Researcher: The target is a DUF2200 domain-containing protein from Lactobacillaceae.
Target sequence: MPKKDITQMYFNDIYPLYVKKVERKGHTQAEVDQIITWLTGYNQDSLRAILQNEITFEDFFNQAPKFNDQAKLITGTICGVKVENITDPLVQKIRYLDKLIDELAHNKQMAKILRH
Starting nanobody, numbered sequentially along the chain: QVQLVESGGGLVQAGGSLRLSCAASGFTSPVWRMEWYRQAPGKEREGVASILVDGHGTRYADSVKGRFTISRDNAKNTVYLQMNSLKPEDTAVYYCNVVAPPDPLDLDDYWGQGTQVTVSA

Predicted complex (target, then binder):
Amino acid sequence: MPKKDITQMYFNDIYPLYVKKVERKGHTQAEVDQIITWLTGYNQDSLRAILQNEITFEDFFNQAPKFNDQAKLITGTICGVKVENITDPLVQKIRYLDKLIDELAHNKQMAKILRH
Amino acid sequence: QVQLVESGGGLVQAGGSLRLSCAASGFTSPVWRMEWYRQAPGKEREGVASILVDGHGTRYADSVKGRFTISRDNAKNTVYLQMNSLKPEDTAVYYCNVVAPPDPLDLDDYWGQGTQVTVSA
């Protein structure tokens, strides 16, 4: 099977799928944005601008204004891997986002999702 | 149980057209992403086109841009590939691929058995 490289997938394609995933569980786009802005340092205006363009996950995270140092407290499994065990820093950042969105979809409280 | 059924392959002359279909059944909701891949003899399988659940976010390999069009019918969980201006180098087995809930970035996905497309000179 061909290997898929998530770093080269487009953030602007996946973002609306994150929103649909949490909305099916009674959560909101605003909560998705809260997670993203906490994790990356983008604000609402810069996130909106990013979403009007094609941008890979690699570029999205490399251009993040201030990636949150508390992300190192994120642990657990997503897509069959423990995020704390991921050695590629870019792949780890992508899976951090995946994990936090999945926690929201499983009704974890925002105060616990946003690590401190 | 999950099933992916591809159809629409065949033999066609260069410059001709074919339309491939892949019906995905056994899923409880529309799948996140549906894709077409192809594998020519002696070559690695390569991505051809993809489409997201909302019908936006279409992507194409450079070699097929302007000639192929991907579309989907969410009510039938079916993806289509309209292939126009076919060339002999498009000859391959075409595979349907589906990424289903829960995670949009899941790399553990579903594959069809493939349908042969042969383009004669």
Every structure and every verdict on binding here is computed; none has been measured.

Researcher: Does predicted binding survive P104→T + L107→P + D109→W intact?

Modeller: No, it is predicted to weaken badly, so the starting design remains the running best. All three positions lie in CDR3. In the starting design, P104 packs against the target's L17 and Y18, L107 against its K4 and I6, and D109 forms a salt bridge with its K4. The mutant has no pose reliable enough to show what replaces those contacts. Losing the negative charge opposite K4 may contribute, but the three replacements can't be separated.

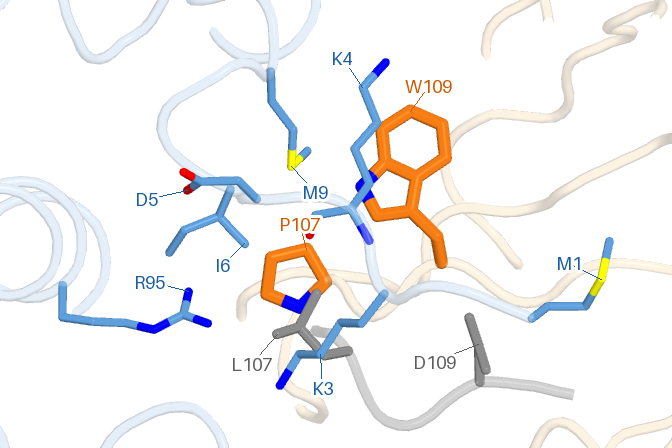
P104→T + L107→P + D109→W, showing L107→P and D109→W near the target's M1, K4, I6 and M9, with the old side chains gray, the new ones orange and the target's residues blue. Only one of the repeated predictions is pictured each time, with dashes for its possible hydrogen bonds; the text goes by what most predictions agree on, which may be fewer bonds.

Researcher: Does the P101→E mutant retain less predicted affinity for the target than the running best?

Modeller: No, it is expected to retain about the same, and the replacement isn't carried forward. P101, in CDR3, only just reaches the target's R24. E101 packs against the target's L17 and forms a salt bridge with its K20, a sensible pairing of opposite charges. Meanwhile the binder's W32, in CDR1, gives up the target's K20, K21 and R24 for D13 and I14. The new charge pair is probably offset by what W32 leaves behind.

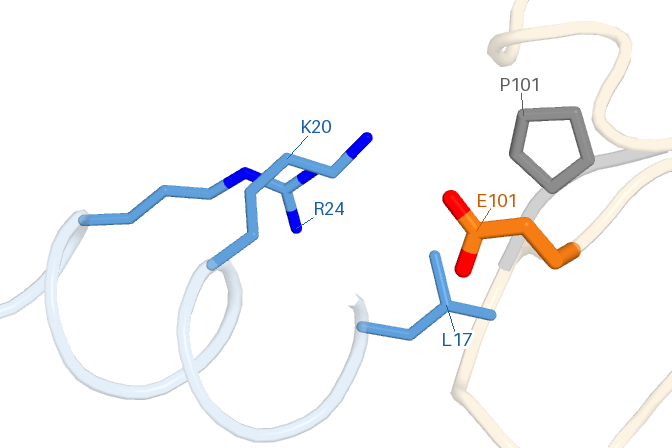
P101→E near the target's L17, K20 and R24, with the old binder laid onto the new pose.

Researcher: Tighter or looser binding after L52→R?

Modeller: Looser, by a wide margin in the predictions, so the running best stands. L52 sits in CDR2 and packs against the target's D13. Arginine's positive charge might look welcome beside that aspartate, yet the mutant yields no dependable pose. The contacts don't explain the failure; they show only that an opposite charge nearby is no guarantee.

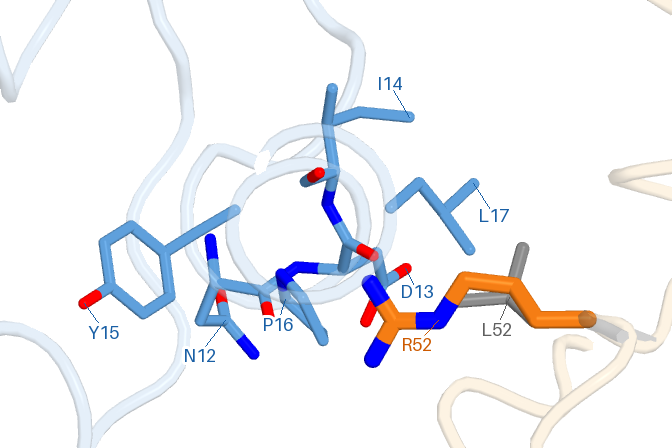
L52→R near the target's D13, I14 and L17, with the mutant laid onto the earlier design's pose.

Researcher: Does predicted binding survive D54→I intact?

Modeller: Yes, and it is predicted to improve, so I54 joins the running best. D54, in CDR2, makes only slight contact with the target's K20. I54 packs against both L17 and K20 of the target. Some contacts disappear elsewhere: W32 with R24, V53 with K20, and D103 with I78. The likely gain is that a greasy side chain suits L17 and the carbon chain of K20 better than a charged one does.

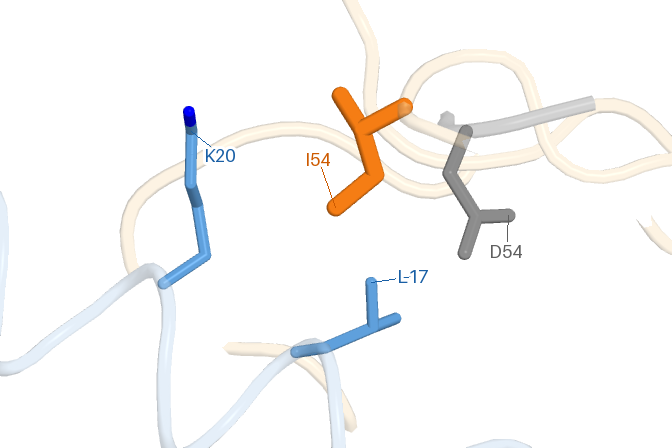
D54→I near the target's L17 and K20.

Researcher: With I54 in place, does the P102→R mutant retain less predicted affinity for the target than the running best?

Modeller: No, it should retain about the same, and P102 stays. This CDR3 residue's backbone hydrogen-bonds to the target's K21, and R102 has no lasting contact with the target. Around it, W32's side chain gains a hydrogen bond to the backbone of the target's D13 and packs on D13 and I14, but loses K21. The binder's E35 and Y37 both lose contact with the target's K4, E35's being a salt bridge. These gains and losses plausibly cancel.

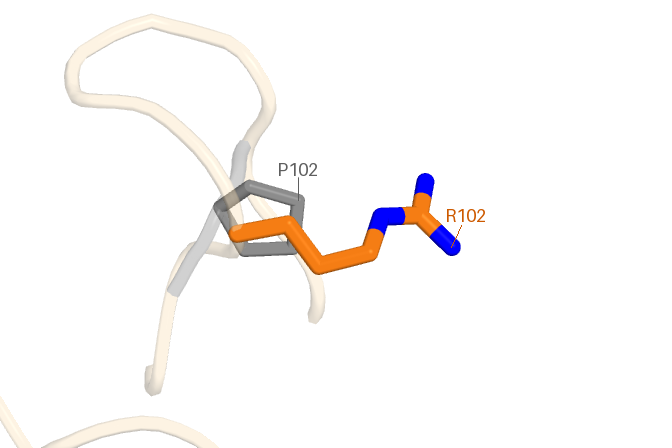
P102→R, with the old binder laid onto the new pose and no target residue close enough to be drawn.

Researcher: Tighter or looser binding after L52→F + P101→V + L105→W?

Modeller: Tighter, according to the predictions, and all three replacements are carried forward. In CDR2, L52 has no steady contact in the running best, while F52 packs against the target's D13. In CDR3, position 101 moves from the target's R24 to its L17. L105 already packs on the target's M9, I14, F57 and D98; W105 keeps those, adds I6, C79 and I94, and hydrogen-bonds to Y18 and D98.

The whole pose shifts, and E35 and Y37 lose K4. Tryptophan's large aromatic surface is a plausible source of the gain, though no mutant here isolates it.

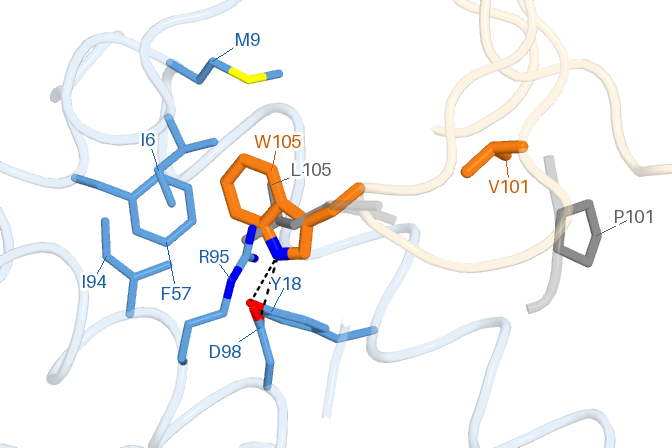
L52→F + P101→V + L105→W, showing P101→V and L105→W near the target's I6, M9, Y18, F57, I94 and D98.

Researcher: Does predicted binding survive F52→I intact?

Modeller: No, it is predicted to weaken severely, so F52 stays. F52 packs against the target's D13, whereas I52 makes only marginal contact there. Isoleucine is smaller and lacks the aromatic ring, so it probably fills this spot less well.

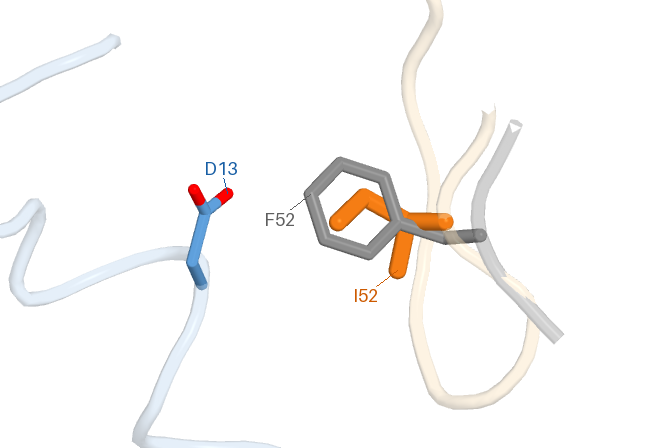
F52→I near the target's D13.

Researcher: Does the I54→Y mutant retain less predicted affinity for the target than the running best?

Modeller: Yes, far less is expected, and I54 stays. I54 now packs against the target's P16, L17 and K20. With Y54, the model can't settle on a trustworthy pose. Tyrosine is bulkier and carries a polar hydroxyl, either of which may suit this mostly greasy patch poorly.

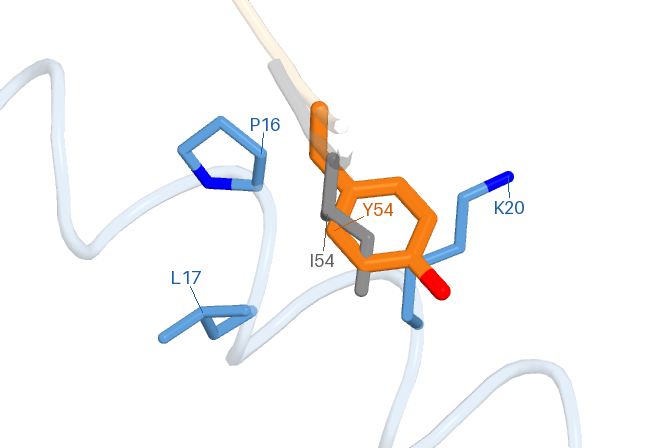
I54→Y near the target's P16, L17 and K20.

Researcher: Tighter or looser binding after F52→P + I54→N + D109→S?

Modeller: Much looser in the predictions, and none of the three is kept. F52 loses its ring, which packs on the target's D13, and I54 loses the greasy side chain that packs on P16, L17 and K20. D109, in CDR3, has only a faint contact with the target's M1. No reliable pose shows the new contacts. Polar asparagine is a doubtful match for the patch under position 54, but the blame can't be divided.

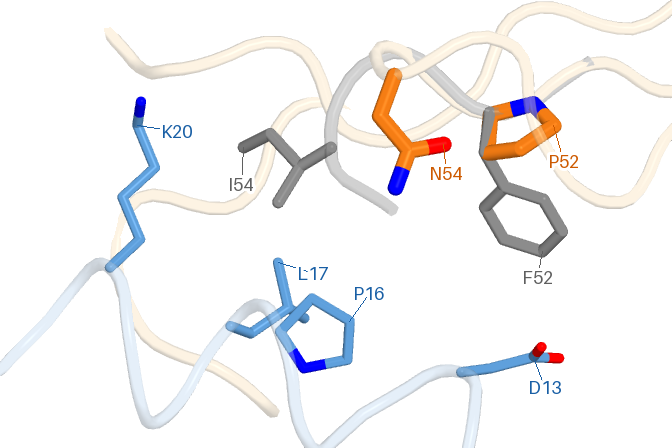
F52→P + I54→N + D109→S, showing F52→P and I54→N near the target's D13, P16, L17 and K20, with the mutant laid onto the earlier design's pose.

Researcher: Does predicted binding survive P104→V intact?

Modeller: Yes, and it is predicted to improve, so V104 enters the running best. P104 packs against the target's L17, Y18 and K21; V104 keeps L17 and Y18 but not K21. Elsewhere, D103 no longer packs against K21, and W105 loses its hydrogen bond to Y18. On paper the interface loses contacts, so they don't explain the gain.

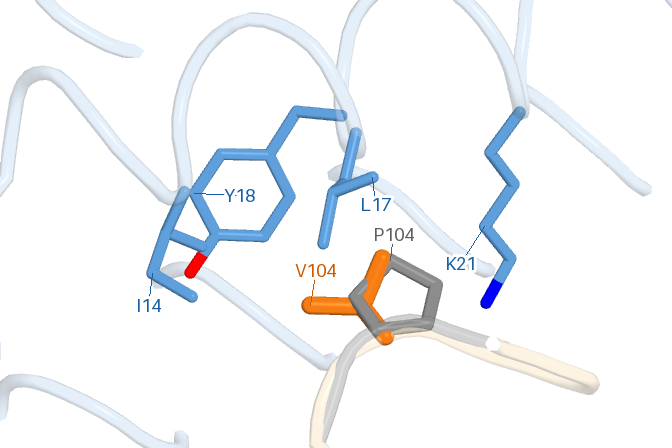
P104→V near the target's I14, L17, Y18 and K21.

Researcher: Does the I54→V + D103→G mutant retain less predicted affinity for the target than the running best?

Modeller: Yes, far less is predicted, and both original residues stay. V54 still packs on the target's P16, L17 and K20, just as I54 does. D103, in CDR3, forms a salt bridge with the target's K21, despite lying near the like-charged D102 of the target. G103 has no side chain to do that and makes no steady contact. W105 also loses I94. The missing charge pair is the likelier cause, though V54 isn't cleared.

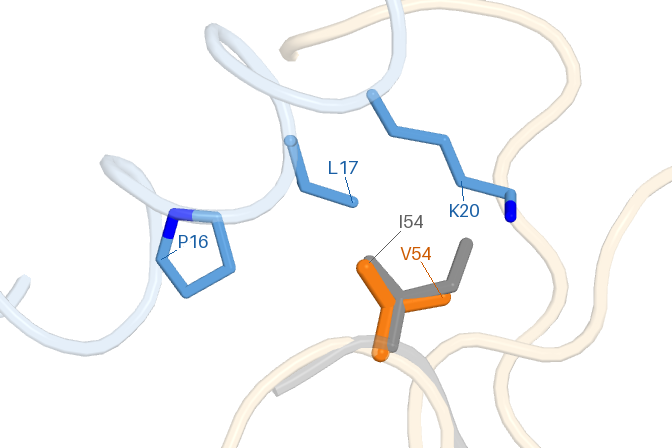
I54→V + D103→G, showing I54→V near the target's P16, L17 and K20.

Researcher: Tighter or looser binding after I54→L alone?

Modeller: Looser in the predictions, though not drastically, and I54 remains. L54 still packs against the target's L17 and K20 but loses P16. Leucine is as greasy as isoleucine and the same size, so the difference probably lies in how the side chain branches.

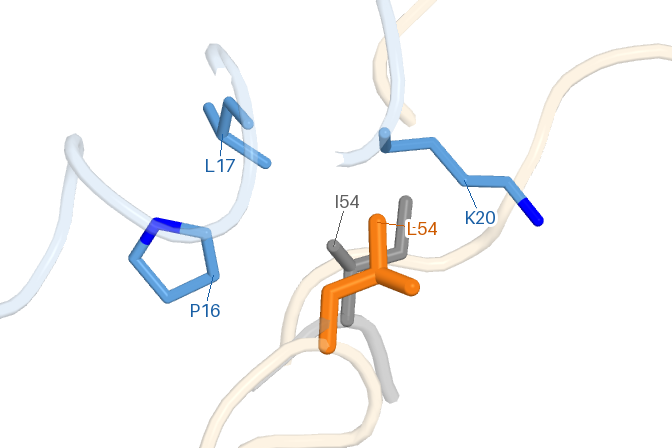
I54→L near the target's P16, L17 and K20.

Researcher: Does predicted binding survive D109→G intact?

Modeller: No, it is predicted to weaken greatly, so D109 stays. D109 packs against the target's M1, and G109 has no steady contact. Further away, D103 loses its salt bridge with K21. There are gains too: R59 hydrogen-bonds to the target's N12, W105 packs on R95, and L107 packs on M9. They evidently don't compensate in the model, and the broken charge pair is a more plausible cost than the contact with M1.

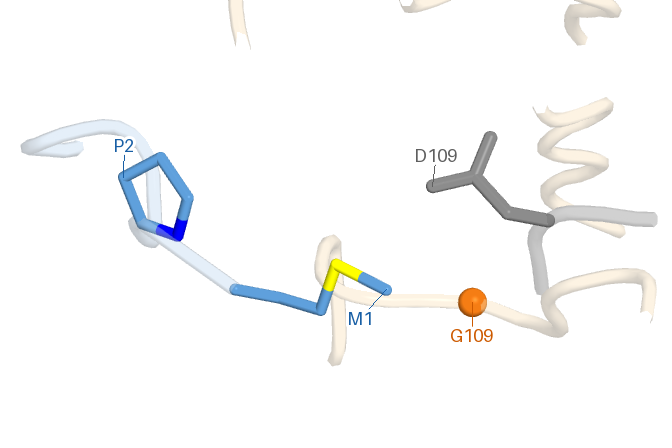
D109→G near the target's M1 and P2.

Researcher: Does the P30→W + G55→R + V99→Q mutant retain less predicted affinity for the target than the running best?

Modeller: Yes, much less is expected, and none of these replacements is kept. P30, in CDR1, lies at the fringe of the target's R24; G55, in CDR2, at the fringe of P16; and V99, in CDR3, has no steady contact. The mutant has no convincing pose. Swapping glycine for bulky arginine may crowd the interface, but nothing here separates the three changes.

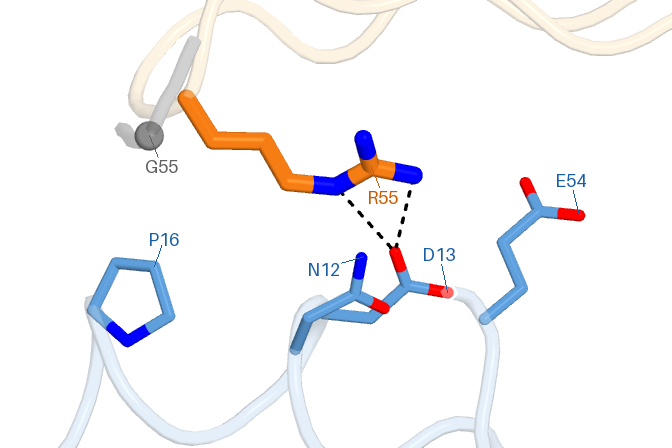
P30→W + G55→R + V99→Q, showing G55→R near the target's N12, D13, P16 and E54.

Researcher: Tighter or looser binding after G55→S + D103→Y + V104→I?

Modeller: Far looser, the predictions say, and the running best is unchanged. S55 keeps the same light touch on the target's P16, and I104 still packs on L17 and Y18. Y103, however, loses the salt bridge with K21, and both I54 and V101 lose L17. Tyrosine can't supply aspartate's negative charge, which may matter most, though the replacements arrive together.

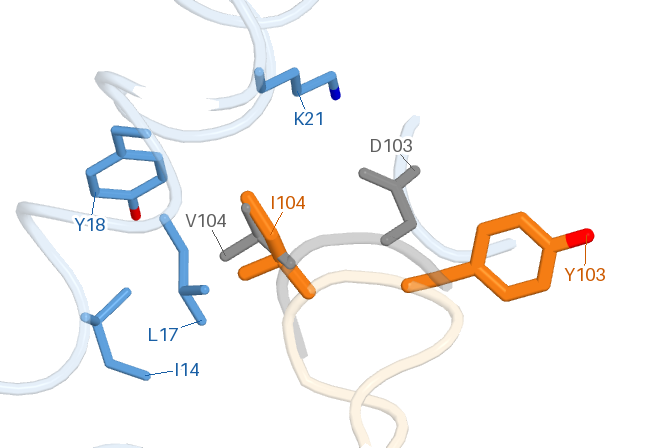
G55→S + D103→Y + V104→I, showing D103→Y and V104→I near the target's I14, L17, Y18 and K21.

Researcher: Does predicted binding survive F52→L + D103→N intact?

Modeller: No, it is predicted to weaken, plainly but not disastrously, so F52 and D103 stay. L52 still packs against the target's D13. N103 makes no steady contact, so the salt bridge with K21 is gone, while L107 gains M9. Asparagine is close to aspartate in size but uncharged, which points to the charge as the likely loss. The smaller side chain at 52 may also cost something.

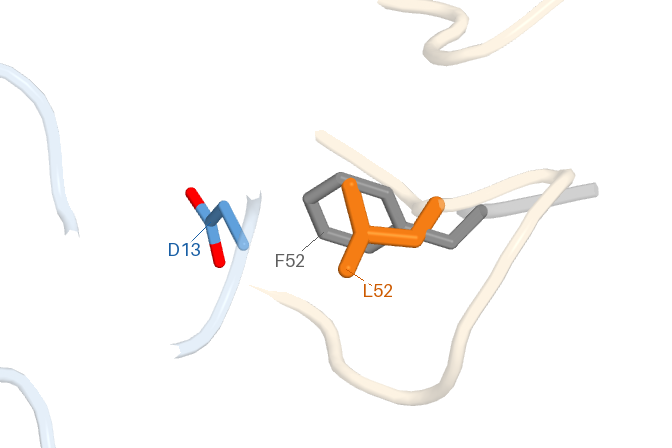
F52→L + D103→N, showing F52→L near the target's D13.

Researcher: Does the D109→E mutant retain less predicted affinity for the target than the running best?

Modeller: No, it should retain about the same, and D109 is left in place. D109 packs against the target's M1; E109 makes no steady contact. The charge is unchanged and the side chain slightly longer. Contact with M1 therefore seems to be worth little.

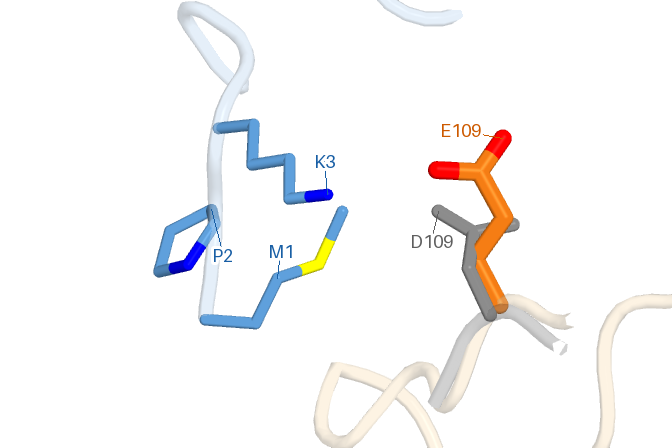
D109→E near the target's M1, P2 and K3.

Researcher: Tighter or looser binding after L107→F + D109→T?

Modeller: Tighter in the predictions, and both replacements are carried forward. L107, in CDR3, only brushes the target's M9, while F107 packs firmly against it. T109 has a weaker hold on M1 than D109 does. The binder's R33 also no longer sits near the like-charged K4. Phenylalanine's larger, greasy ring probably suits M9, but the pair isn't tested apart.

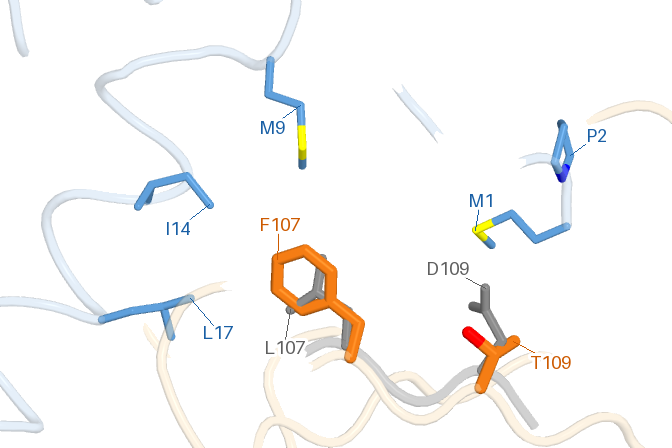
L107→F + D109→T near the target's M1, P2, M9, I14 and L17.

Researcher: Which design is the overall best, and how does it compare with the start?

Modeller: It is this last mutant, predicted to bind far better than the starting design. It carries L52→F, D54→I, P101→V, P104→V, L105→W, L107→F and D109→T.
Final nanobody: QVQLVESGGGLVQAGGSLRLSCAASGFTSPVWRMEWYRQAPGKEREGVASIFVIGHGTRYADSVKGRFTISRDNAKNTVYLQMNSLKPEDTAVYYCNVVAVPDVWDFDTYWGQGTQVTVSA

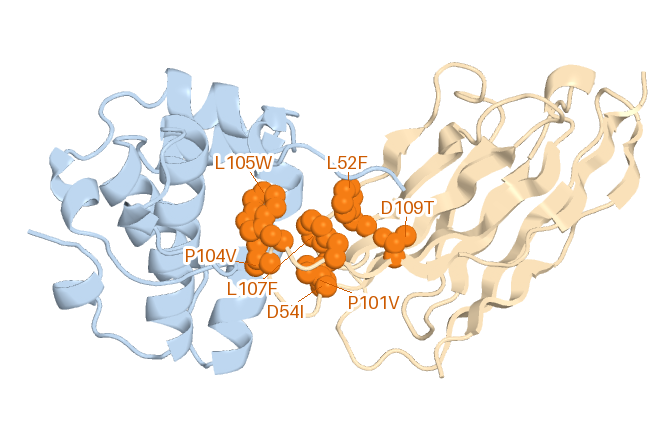
The whole final complex, with the target pale blue, the binder pale orange, and the side chains that differ from the start shown as orange spheres.

Researcher: What does this target want from a binder?

Modeller: The predictions favor greasy and aromatic side chains over the target's hydrophobic surface, with a few well-placed charges around them. At position 105, a large aromatic looks best: W105 packs among the target's I6, M9, I14, F57 and I94 and hydrogen-bonds to D98. It arrived with two other replacements, so its own share is unproven.

Position 54 is the clearest lesson. Isoleucine, against P16, L17 and K20, outperforms aspartate, leucine and tyrosine in single replacements. Position 52 favors phenylalanine against D13. Isoleucine alone is much worse there, and arginine fails in place of the original leucine.

At 103, keep aspartate for its salt bridge with K21. Glycine, tyrosine and asparagine all lose it and all do worse, though always alongside another change. At 104, valine beats proline against L17 and Y18, for reasons the contacts don't reveal. Valine at 101 and phenylalanine at 107 look useful against L17 and M9, but each came in with partners.

Position 109 is more forgiving: glutamate matches aspartate, and threonine works alongside F107, but glycine should be avoided. W32, against D13, I14 and L17, and R59, with salt bridges to D13 and E54, were never varied. Keeping them is sensible, but untested even in the model.